The target is a bacterial NAD-dependent dehydratase, or possibly one domain of it.

Target sequence: MRIAIAGGTGTLGRQVADELRSRGHEVRVLSRRSPEYRVDLTTGDGLDEALVGCDVVVDASNNQTSTKDAARTLVEGSRRLLAAEDAAGVRHHVCVSIVGCDQVPMGYFKVKTEQEGVVEAGPVPWTVVRATQFHELMDMVFTKGARWRVLPVPRARLQTVASADAARAVADVAEAAPRRGRVEVTGPETVDARALARRWRSITGRRALLLPLPLPGKAGRALRAGVATSERPDVRGTVPFDDWLRDAVATRSRTSGPGADNGKRGSGDGTP

The starting design is a helical minibinder of 66 residues: MTDEELAKLQELLIKKFEAFFGDGQNLKNSDENIDAFQASDEGKEAKKLLRKAAKEIKKERRRRRR

Backbone model:
Amino acid sequence: MRIAIAGGTGTLGRQVADELRSRGHEVRVLSRRSPEYRVDLTTGDGLDEALVGCDVVVDASNNQTSTKDAARTLVEGSRRLLAAEDAAGVRHHVCVSIVGCDQVPMGYFKVKTEQEGVVEAGPVPWTVVRATQFHELMDMVFTKGARWRVLPVPRARLQTVASADAARAVADVAEAAPRRGRVEVTGPETVDARALARRWRSITGRRALLLPLPLPGKAGRALRAGVATSERPDVRGTVPFDDWLRDAVATRSRTSGPGADNGKRGSGDGTP
Amino acid sequence: MTDEELAKLQELLIKKFEAFFGDGQNLKNSDENIDAFQASDEGKEAKKLLRKAAKEIKKERRRRRR
Repeated sequence: MRIAIAGGTGTLGRQVADELRSRGHEVRVLSRRSPEYRVDLTTGDGLDEALVGCDVVVDASNNQTSTKDAARTLVEGSRRLLAAEDAAGVRHHVCVSIVGCDQVPMGYFKVKTEQEGVVEAGPVPWTVVRATQFHELMDMVFTKGARWRVLPVPRARLQTVASADAARAVADVAEAAPRRGRVEVTGPETVDARALARRWRSITGRRALLLPLPLPGKAGRALRAGVATSERPDVRGTVPFDDWLRDAVATRSRTSGPGADNGKRGSGDGTP
Repeated sequence: MTDEELAKLQELLIKKFEAFFGDGQNLKNSDENIDAFQASDEGKEAKKLLRKAAKEIKKERRRRRR
């Protein structure tokens, strides 16, 4: 098939592109800086030319500088993309979204919920793929927080997924018929965010004090209740956070030279 | 740490939650947003309050070990 990917230079989009190419599909990466398929979703420039003869479009695009700007950019960009897809005869629009986004009253989750609504009301046969947070995101957040030697970690139930597992699920959806429904993609484990932070310290050897800092309000209650998780996802990723993280740490050690990155000083021996 | 200081810390971190967890599917964007926050005046204030909270927790833990 011929498949266009909006946001194909991002973490998920790049892996979706690589996965679909490896399966023998023709992939067009749409971006503002693409040498071949230069597209600006904020204006619609380049869309019509880029979509000629496309069978499927995967929207993994995220133009984020603020919540307010993100709403206008993503939602309006989705309208433009769907209109161009309809004109080109695209048969399947795959929208990448977030598990529980309609139940977390927080800026960016609201934006993804609105984007889903535009897709559902749009002229192209569609599937919405809701993924949980990536293992990679949690590693990044903990690493940057550990710079301050204090990690503020709220109570939240998480079910993080390897981005590679999510990319395979998105590729599978892109090859399948339009569902006109949602596909939930999760990692293999539901874990409290504080427990995940403790595992992160143990595996990385990084030192940081965990600060139990609750999130107030409706968003905090929703995250404690587990709305960012799914008991019966359509697709369950197979790579647990600990296994993924051990491999990531080992890879960093090989590329940075040998070292004592796995020091025992950061082991969690009991927090109050 | 006063209730006002705790509320300020929560406000600063909630206001920037999207910079931490916003579009987790675009890690480059999240990376840049976290760096920008940490370098900001708001980030420096959050760090100061976090360090204050950490000192109080460490003091309490030393008490319990004795």

The site spans a largely hydrophobic target helix carrying L137, M140 and W148, strands bearing V150, P152 and L211, and loops around N62, F134 and L213. Target K144 and R147 add positive charge. Every structure and binding effect here is a computational judgment of a predicted interface, with nothing measured. Each trial modifies the incumbent, the best design so far, and replacements always refer to the binder.

Q: Trial 1 makes L27V/N29R/R61N. What happens?

A: Predicted binding is reduced. V27, in helix 2, keeps leucine's contacts with target T11, E136, L137 and M140 and adds a backbone hydrogen bond to T11. R29 still lies against target Q64, now bonding to its backbone and reaching T65, while N61 gives up a faint touch on target L209. These contacts do not explain the decline.

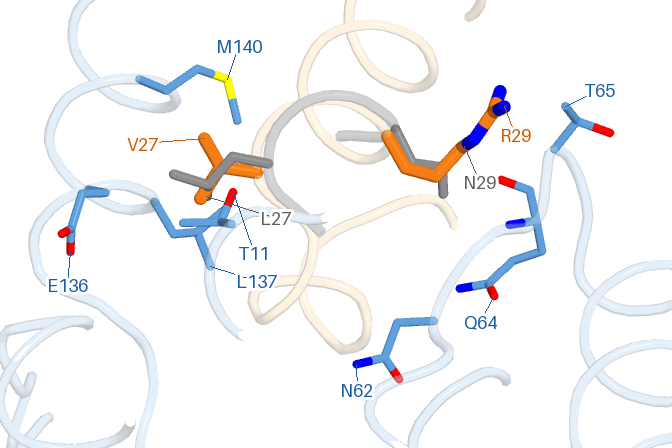
L27V and N29R near target T11, Q64 and M140, with old side chains gray, new ones orange and target residues blue. Here and below, any dashes link polar atoms that lie close in one sampled model; the discussion ignores those that don't recur across predictions.

Q: How does F17Y/L27V/K47E fare in trial 2?

A: It is predicted to destabilize the complex greatly. The variant cannot be placed reliably, so its contacts are unknown. In the incumbent, F17 in helix 1 rests on target M106 and L215, and K47 in helix 3 on target W148. A hydroxyl or carboxylate may suit those nonpolar surfaces poorly, but neither is tested alone.

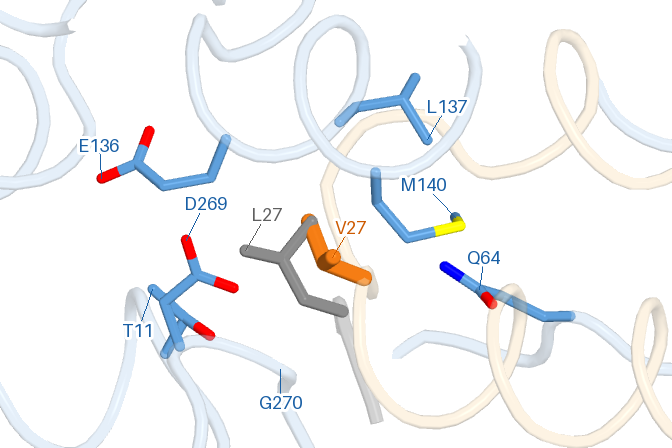
L27V with target T11, E136, L137 and M140.

Q: What does L6V/F21Y/N26E do in trial 3?

A: Predicted binding is far weaker, and the binder's position becomes uncertain. Beforehand, L6 has no lasting target contact, F21 grazes target L137, and N26, in the loop after helix 1, sits against target N62. The added hydroxyl or negative charge could be responsible.

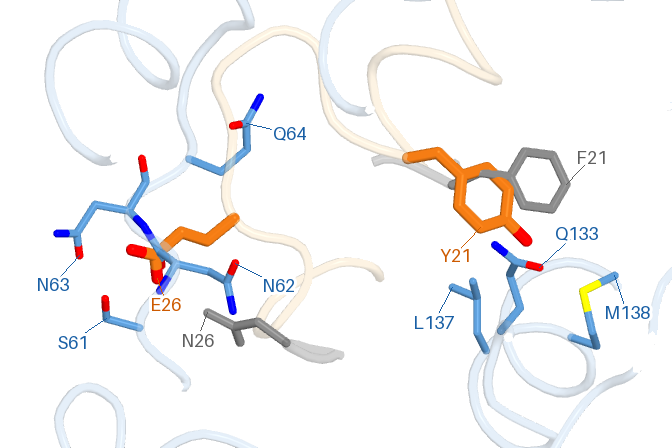
F21Y and N26E near target N62 and L137, with the variant overlaid on the earlier design's pose.

Q: Trial 4 introduces L9F/F37Y/R61Y. What follows?

A: Predicted binding falls sharply, again without a trustworthy pose. In the incumbent, F37 lies on target W148, while L9 and R61 only brush target L211 and L209, respectively. Larger rings might crowd these spots, though the cause cannot be traced.

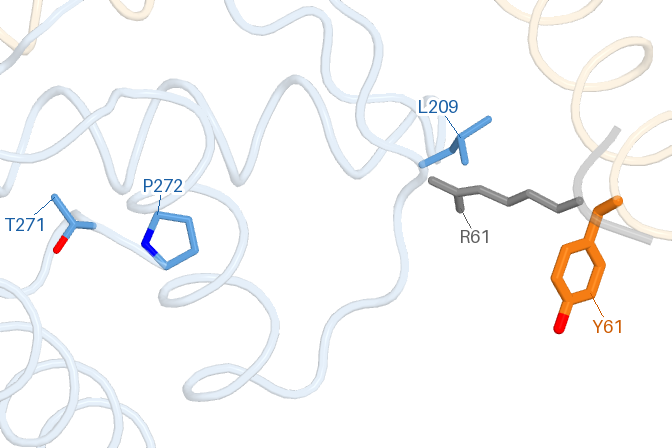
R61Y with target L209, T271 and P272.

Q: What is the effect of Q25N/L27V/D31A in trial 5?

A: It is predicted to stabilize the complex, and the variant becomes the incumbent. In the loop, Q25 hydrogen-bonds to the backbone of target S97; the shorter N25 instead bonds to the backbone of T132 and F134 and nestles against Q133 and F134. V27 retains target E136, L137 and M140. A31 surrenders a salt bridge to target K144 but still contacts it and M140. Since L27V also appears in unsuccessful variants, the better-anchored loop or the removal of charge beside methionine is a likelier explanation.

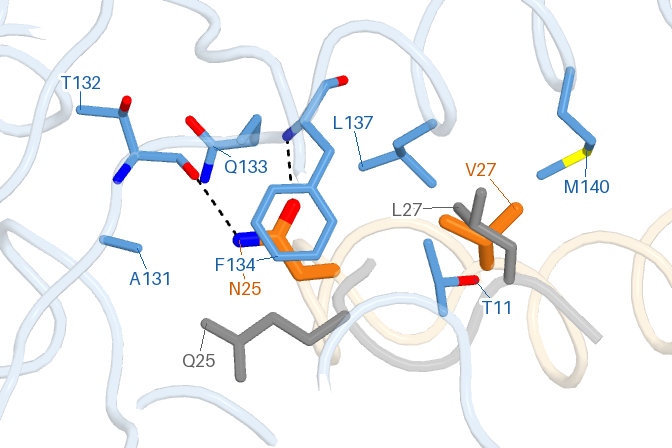
Q25N and L27V with target T132, Q133, F134 and M140.

Q: How does trial 6, D23A/G24Q/N26D, compare?

A: Predicted binding is essentially unchanged, so the incumbent stays. A23 keeps the contact with target Y108, and D26 adds target G10 to N62. Q24 hydrogen-bonds to the backbone of target T132 and F134, but binder N25 loses those same bonds. One amide apparently just substitutes for another.

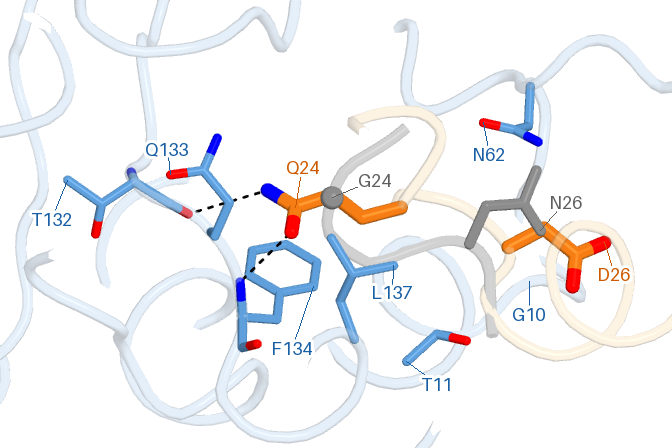
G24Q and N26D near target N62, T132 and F134, with the old binder overlaid on the new pose.

Q: Trial 7 brings G22K/A46M/R66L. What is the result?

A: Predicted binding is improved, and these replacements are carried forward. M46, in helix 3, contacts target W148 as alanine does, perhaps covering the indole better with its long, flexible side chain. K22 only skims target S66 and Y108, but may steady the end of helix 1 more than glycine. The binder's terminal residue has no consistent target contact either way. The contacts change too little to assign credit.

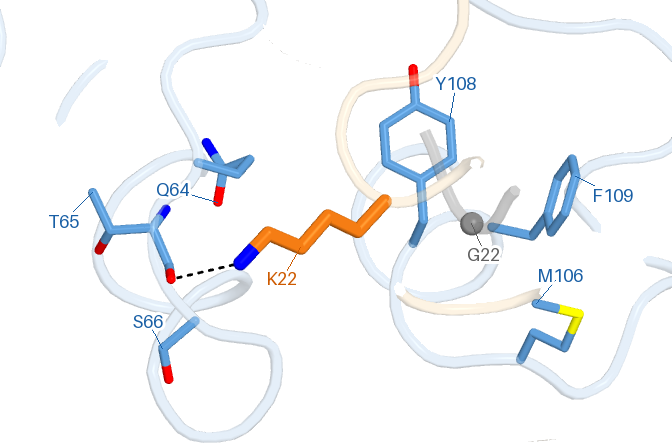
G22K with target S66, M106, Y108 and F109.

Q: What comes of K16F/F21I/I57Y in trial 8?

A: Predicted binding is stronger, making this the incumbent. In helix 1, K16 hardly reaches target P152, whereas F16 settles on V141. Binder position 21 trades target L137, M138 and V141 for M106 and Y108, and neighboring F20 gains target M140. In helix 3, Y57 spreads across target L209, L211 and P212, where isoleucine makes only glancing contact. Broader coverage of nonpolar surface plausibly explains the joint gain.

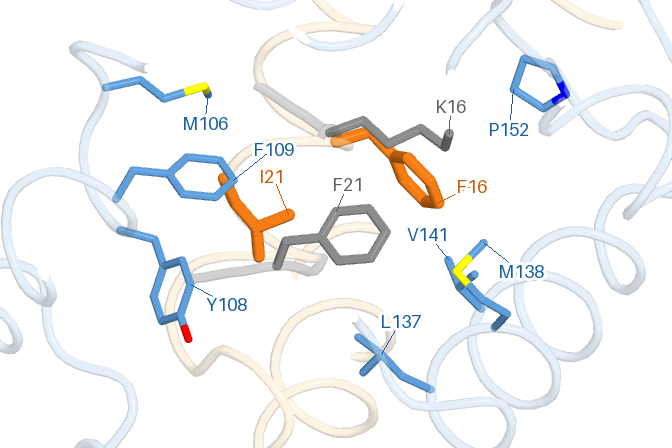
F21I and K16F with target M106, Y108, V141 and P152.

Q: Trial 9 tests L6Y/N26D/K47G. How does it do?

A: Predicted binding stays about level, and the incumbent is retained. Y6 comes just within reach of target L213 and P214, while D26 loosens from target N62. G47 largely gives up target W148, but binder F16 and G43 pick up contacts with it, which may compensate.

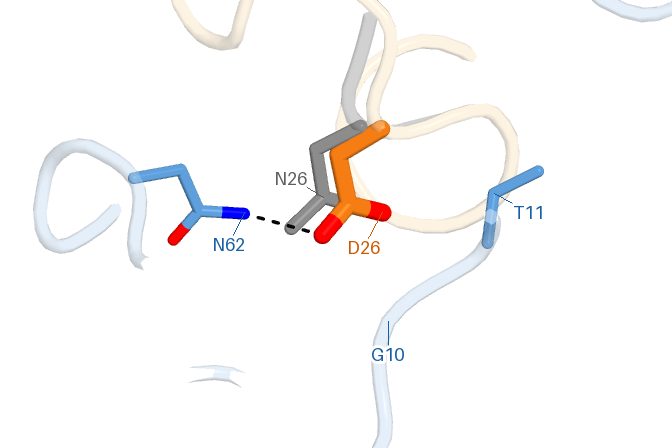
N26D with target G10, T11 and N62.

Q: What about L6Y/N26D/S30A in trial 10?

A: Predicted binding is about the same, so nothing is adopted. Y6 again grazes target L213 and P214, and D26 sits on target N62 as asparagine does. A30, like serine, scarcely meets target L137 and M140, suggesting that the hydroxyl contributes little.

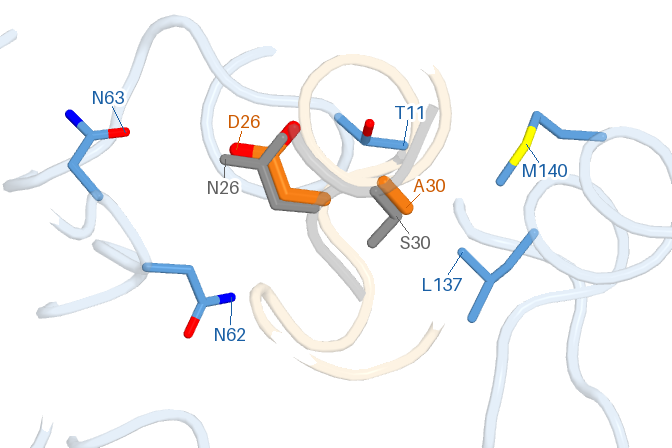
N26D and S30A with target N62, L137 and M140.

Q: How does G24E/N26D/S30A perform in trial 11?

A: There is no clear change in predicted binding, and the incumbent holds. Unlike glycine, E24 reaches target I98 and hydrogen-bonds to Q133, while its backbone bonds to N62. D26 shifts from target N62 to G10, and A30 stays peripheral. However, binder N25 loses its bond to target T132, and I21 leaves target M106, so gains and losses may cancel.

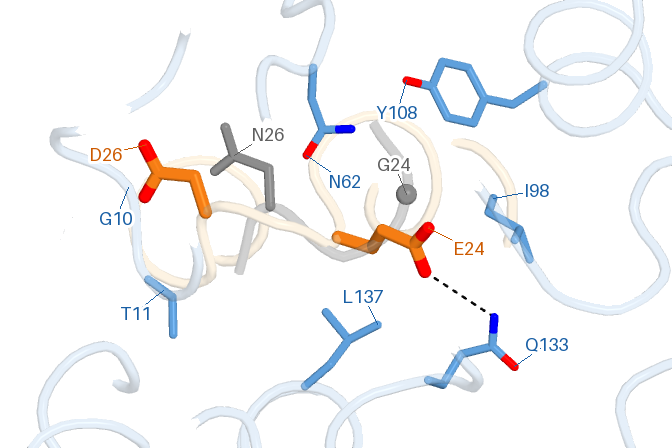
G24E and N26D with target G10, N62, I98 and Q133.

Q: Trial 12 makes I21F/N29S/Y57I. What happens?

A: The combination is predicted to destabilize the complex. F21 keeps target M106 but exchanges Y108 for F109, and binder F16 comes off target V141. S29 loses asparagine's hydrogen bond to the backbone of target N63. I57 holds only L211 of the target patch that tyrosine covers. This fits the reading of trial 8, although N29S clouds the comparison.

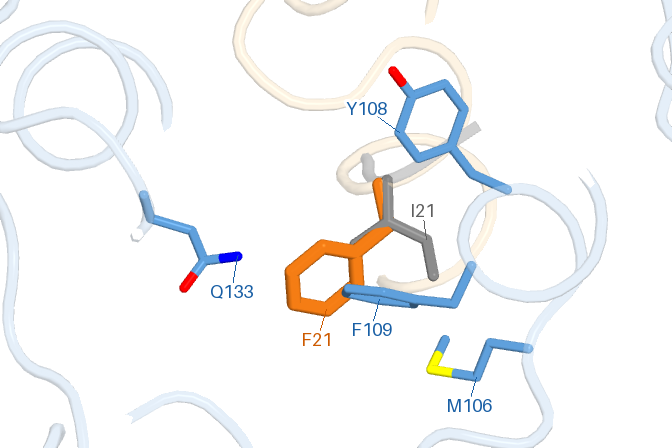
I21F with target M106, Y108 and F109.

Q: What does N25I/N29H/L50V do in trial 13?

A: Predicted binding is weaker. I25 still touches target F134 and forms a main-chain bond to target L12, but has no side-chain amide to bond with the T132 and F134 backbone. H29 swaps the bond to target N63 for contact with Q64. In helix 3, the shorter V50 keeps target W148 and V150 but misses P152. Any of these losses could matter.

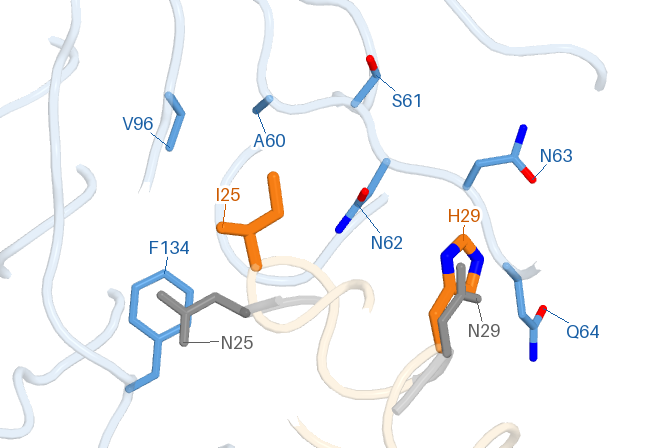
N25I and N29H with target A60, N62, Q64 and F134.

Q: Trial 14 applies K22R/D23E/S30A. What is the outcome?

A: Predicted binding is roughly unchanged, and the incumbent remains. R22 leans on target T65, firmer contact than lysine makes nearby, while the longer E23 loses aspartate's hydrogen bonds to target N63 and S66. A30 again changes little. This polar edge seems tolerant.

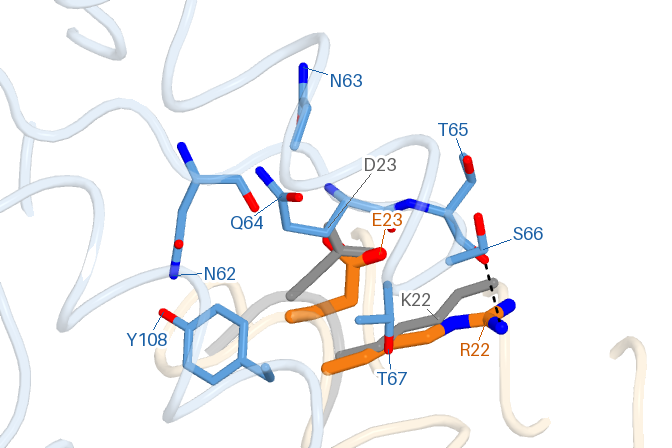
D23E and K22R with target N63, T65 and S66.

Q: How does F17W/Q38M/M46V fare in trial 15?

A: Predicted binding is reduced. W17 leaves phenylalanine's place among target M106, L215 and L223 for P154, perhaps because it is too bulky. In helix 2, M38 stays on target W148 but cannot reproduce glutamine's hydrogen bonds to R147 and the K144 backbone. Binder D35 also loses its salt bridge to target R147, and V46 no longer reaches target W148.

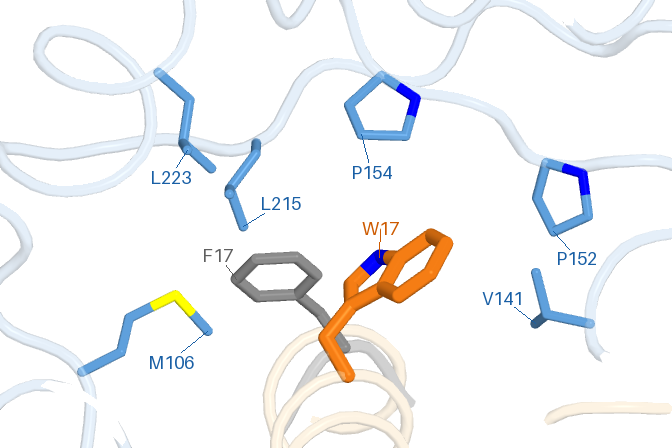
F17W with target M106, P154, L215 and L223.

Q: What results from D35E/L50M/A54E in trial 16?

A: It is predicted to destabilize the complex severely. E35 keeps the salt bridge to target K144 but not R147, which also loses its bond from binder Q38. M50 slides from target W148 toward L211. E54 puts a carboxylate where alanine meets target V150. Disrupted polar pairing and charge against a nonpolar strand are both plausible causes.

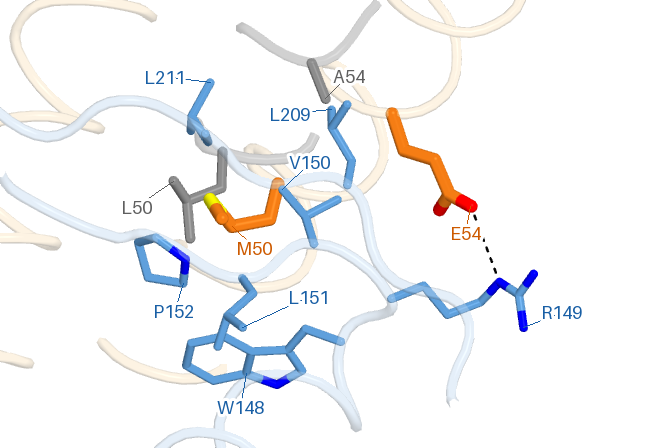
L50M and A54E with target W148, V150, P152 and L211.

Q: Trial 17 introduces N25E/V27A/A54S. How does it compare?

A: Predicted binding is much weaker. E25, whose side chain cannot donate hydrogen bonds, abandons target T132 and F134, making only a main-chain bond to T11. A27 loses most of valine's contact with target T11, E136, L137 and M140. S54 still meets target V150, now with a polar hydroxyl. The loop and the start of helix 2 probably lose their anchoring together.

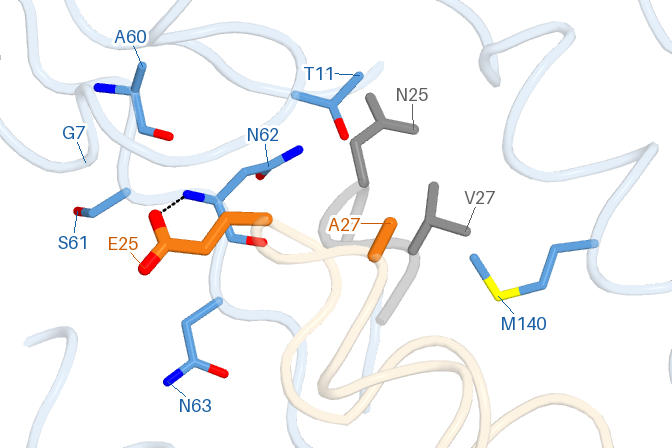
N25E and V27A near target T11, N62 and M140, with the old binder overlaid on the new pose.

The best design overall comes from trial 8 and carries K16F/F21I/G22K/Q25N/L27V/D31A/A46M/I57Y/R66L. Its interface is modelled confidently, and its predicted binding is far stronger than the starting design's.

Final sequence: MTDEELAKLQELLIKFFEAFIKDGNNVKNSAENIDAFQASDEGKEMKKLLRKAAKEYKKERRRRRL

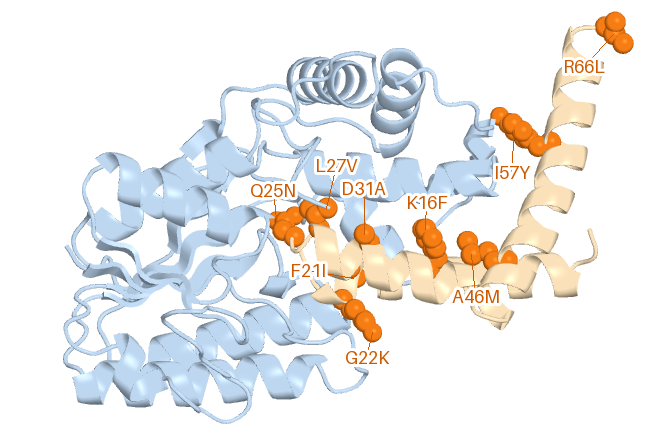
The final complex, with the target pale blue, the binder pale orange and side chains that differ from the start as orange spheres.

Because replacements come in groups, individual preferences are inferences. The predictions favor well-fitted hydrophobic side chains: binder F16 on target V141, F17 among target M106, L215 and L223, I21 on target Y108, and V27 against target L137 and M140. Binder F37, M46 and L50 surround target W148, small A54 meets target V150, and aromatic Y57 covers target L209, L211 and P212.

They also favor precise polar partners: an amide such as binder N25 for the target T132 and F134 backbone, and binder D35 and Q38 for target K144 and R147. Binder positions 6, 22 to 24 and 30 appear more forgiving. The predictions argue against larger rings at binder position 17, isoleucine or glutamate at 25, alanine at 27, shorter side chains at 46, 50 and 57, and polar ones at 54.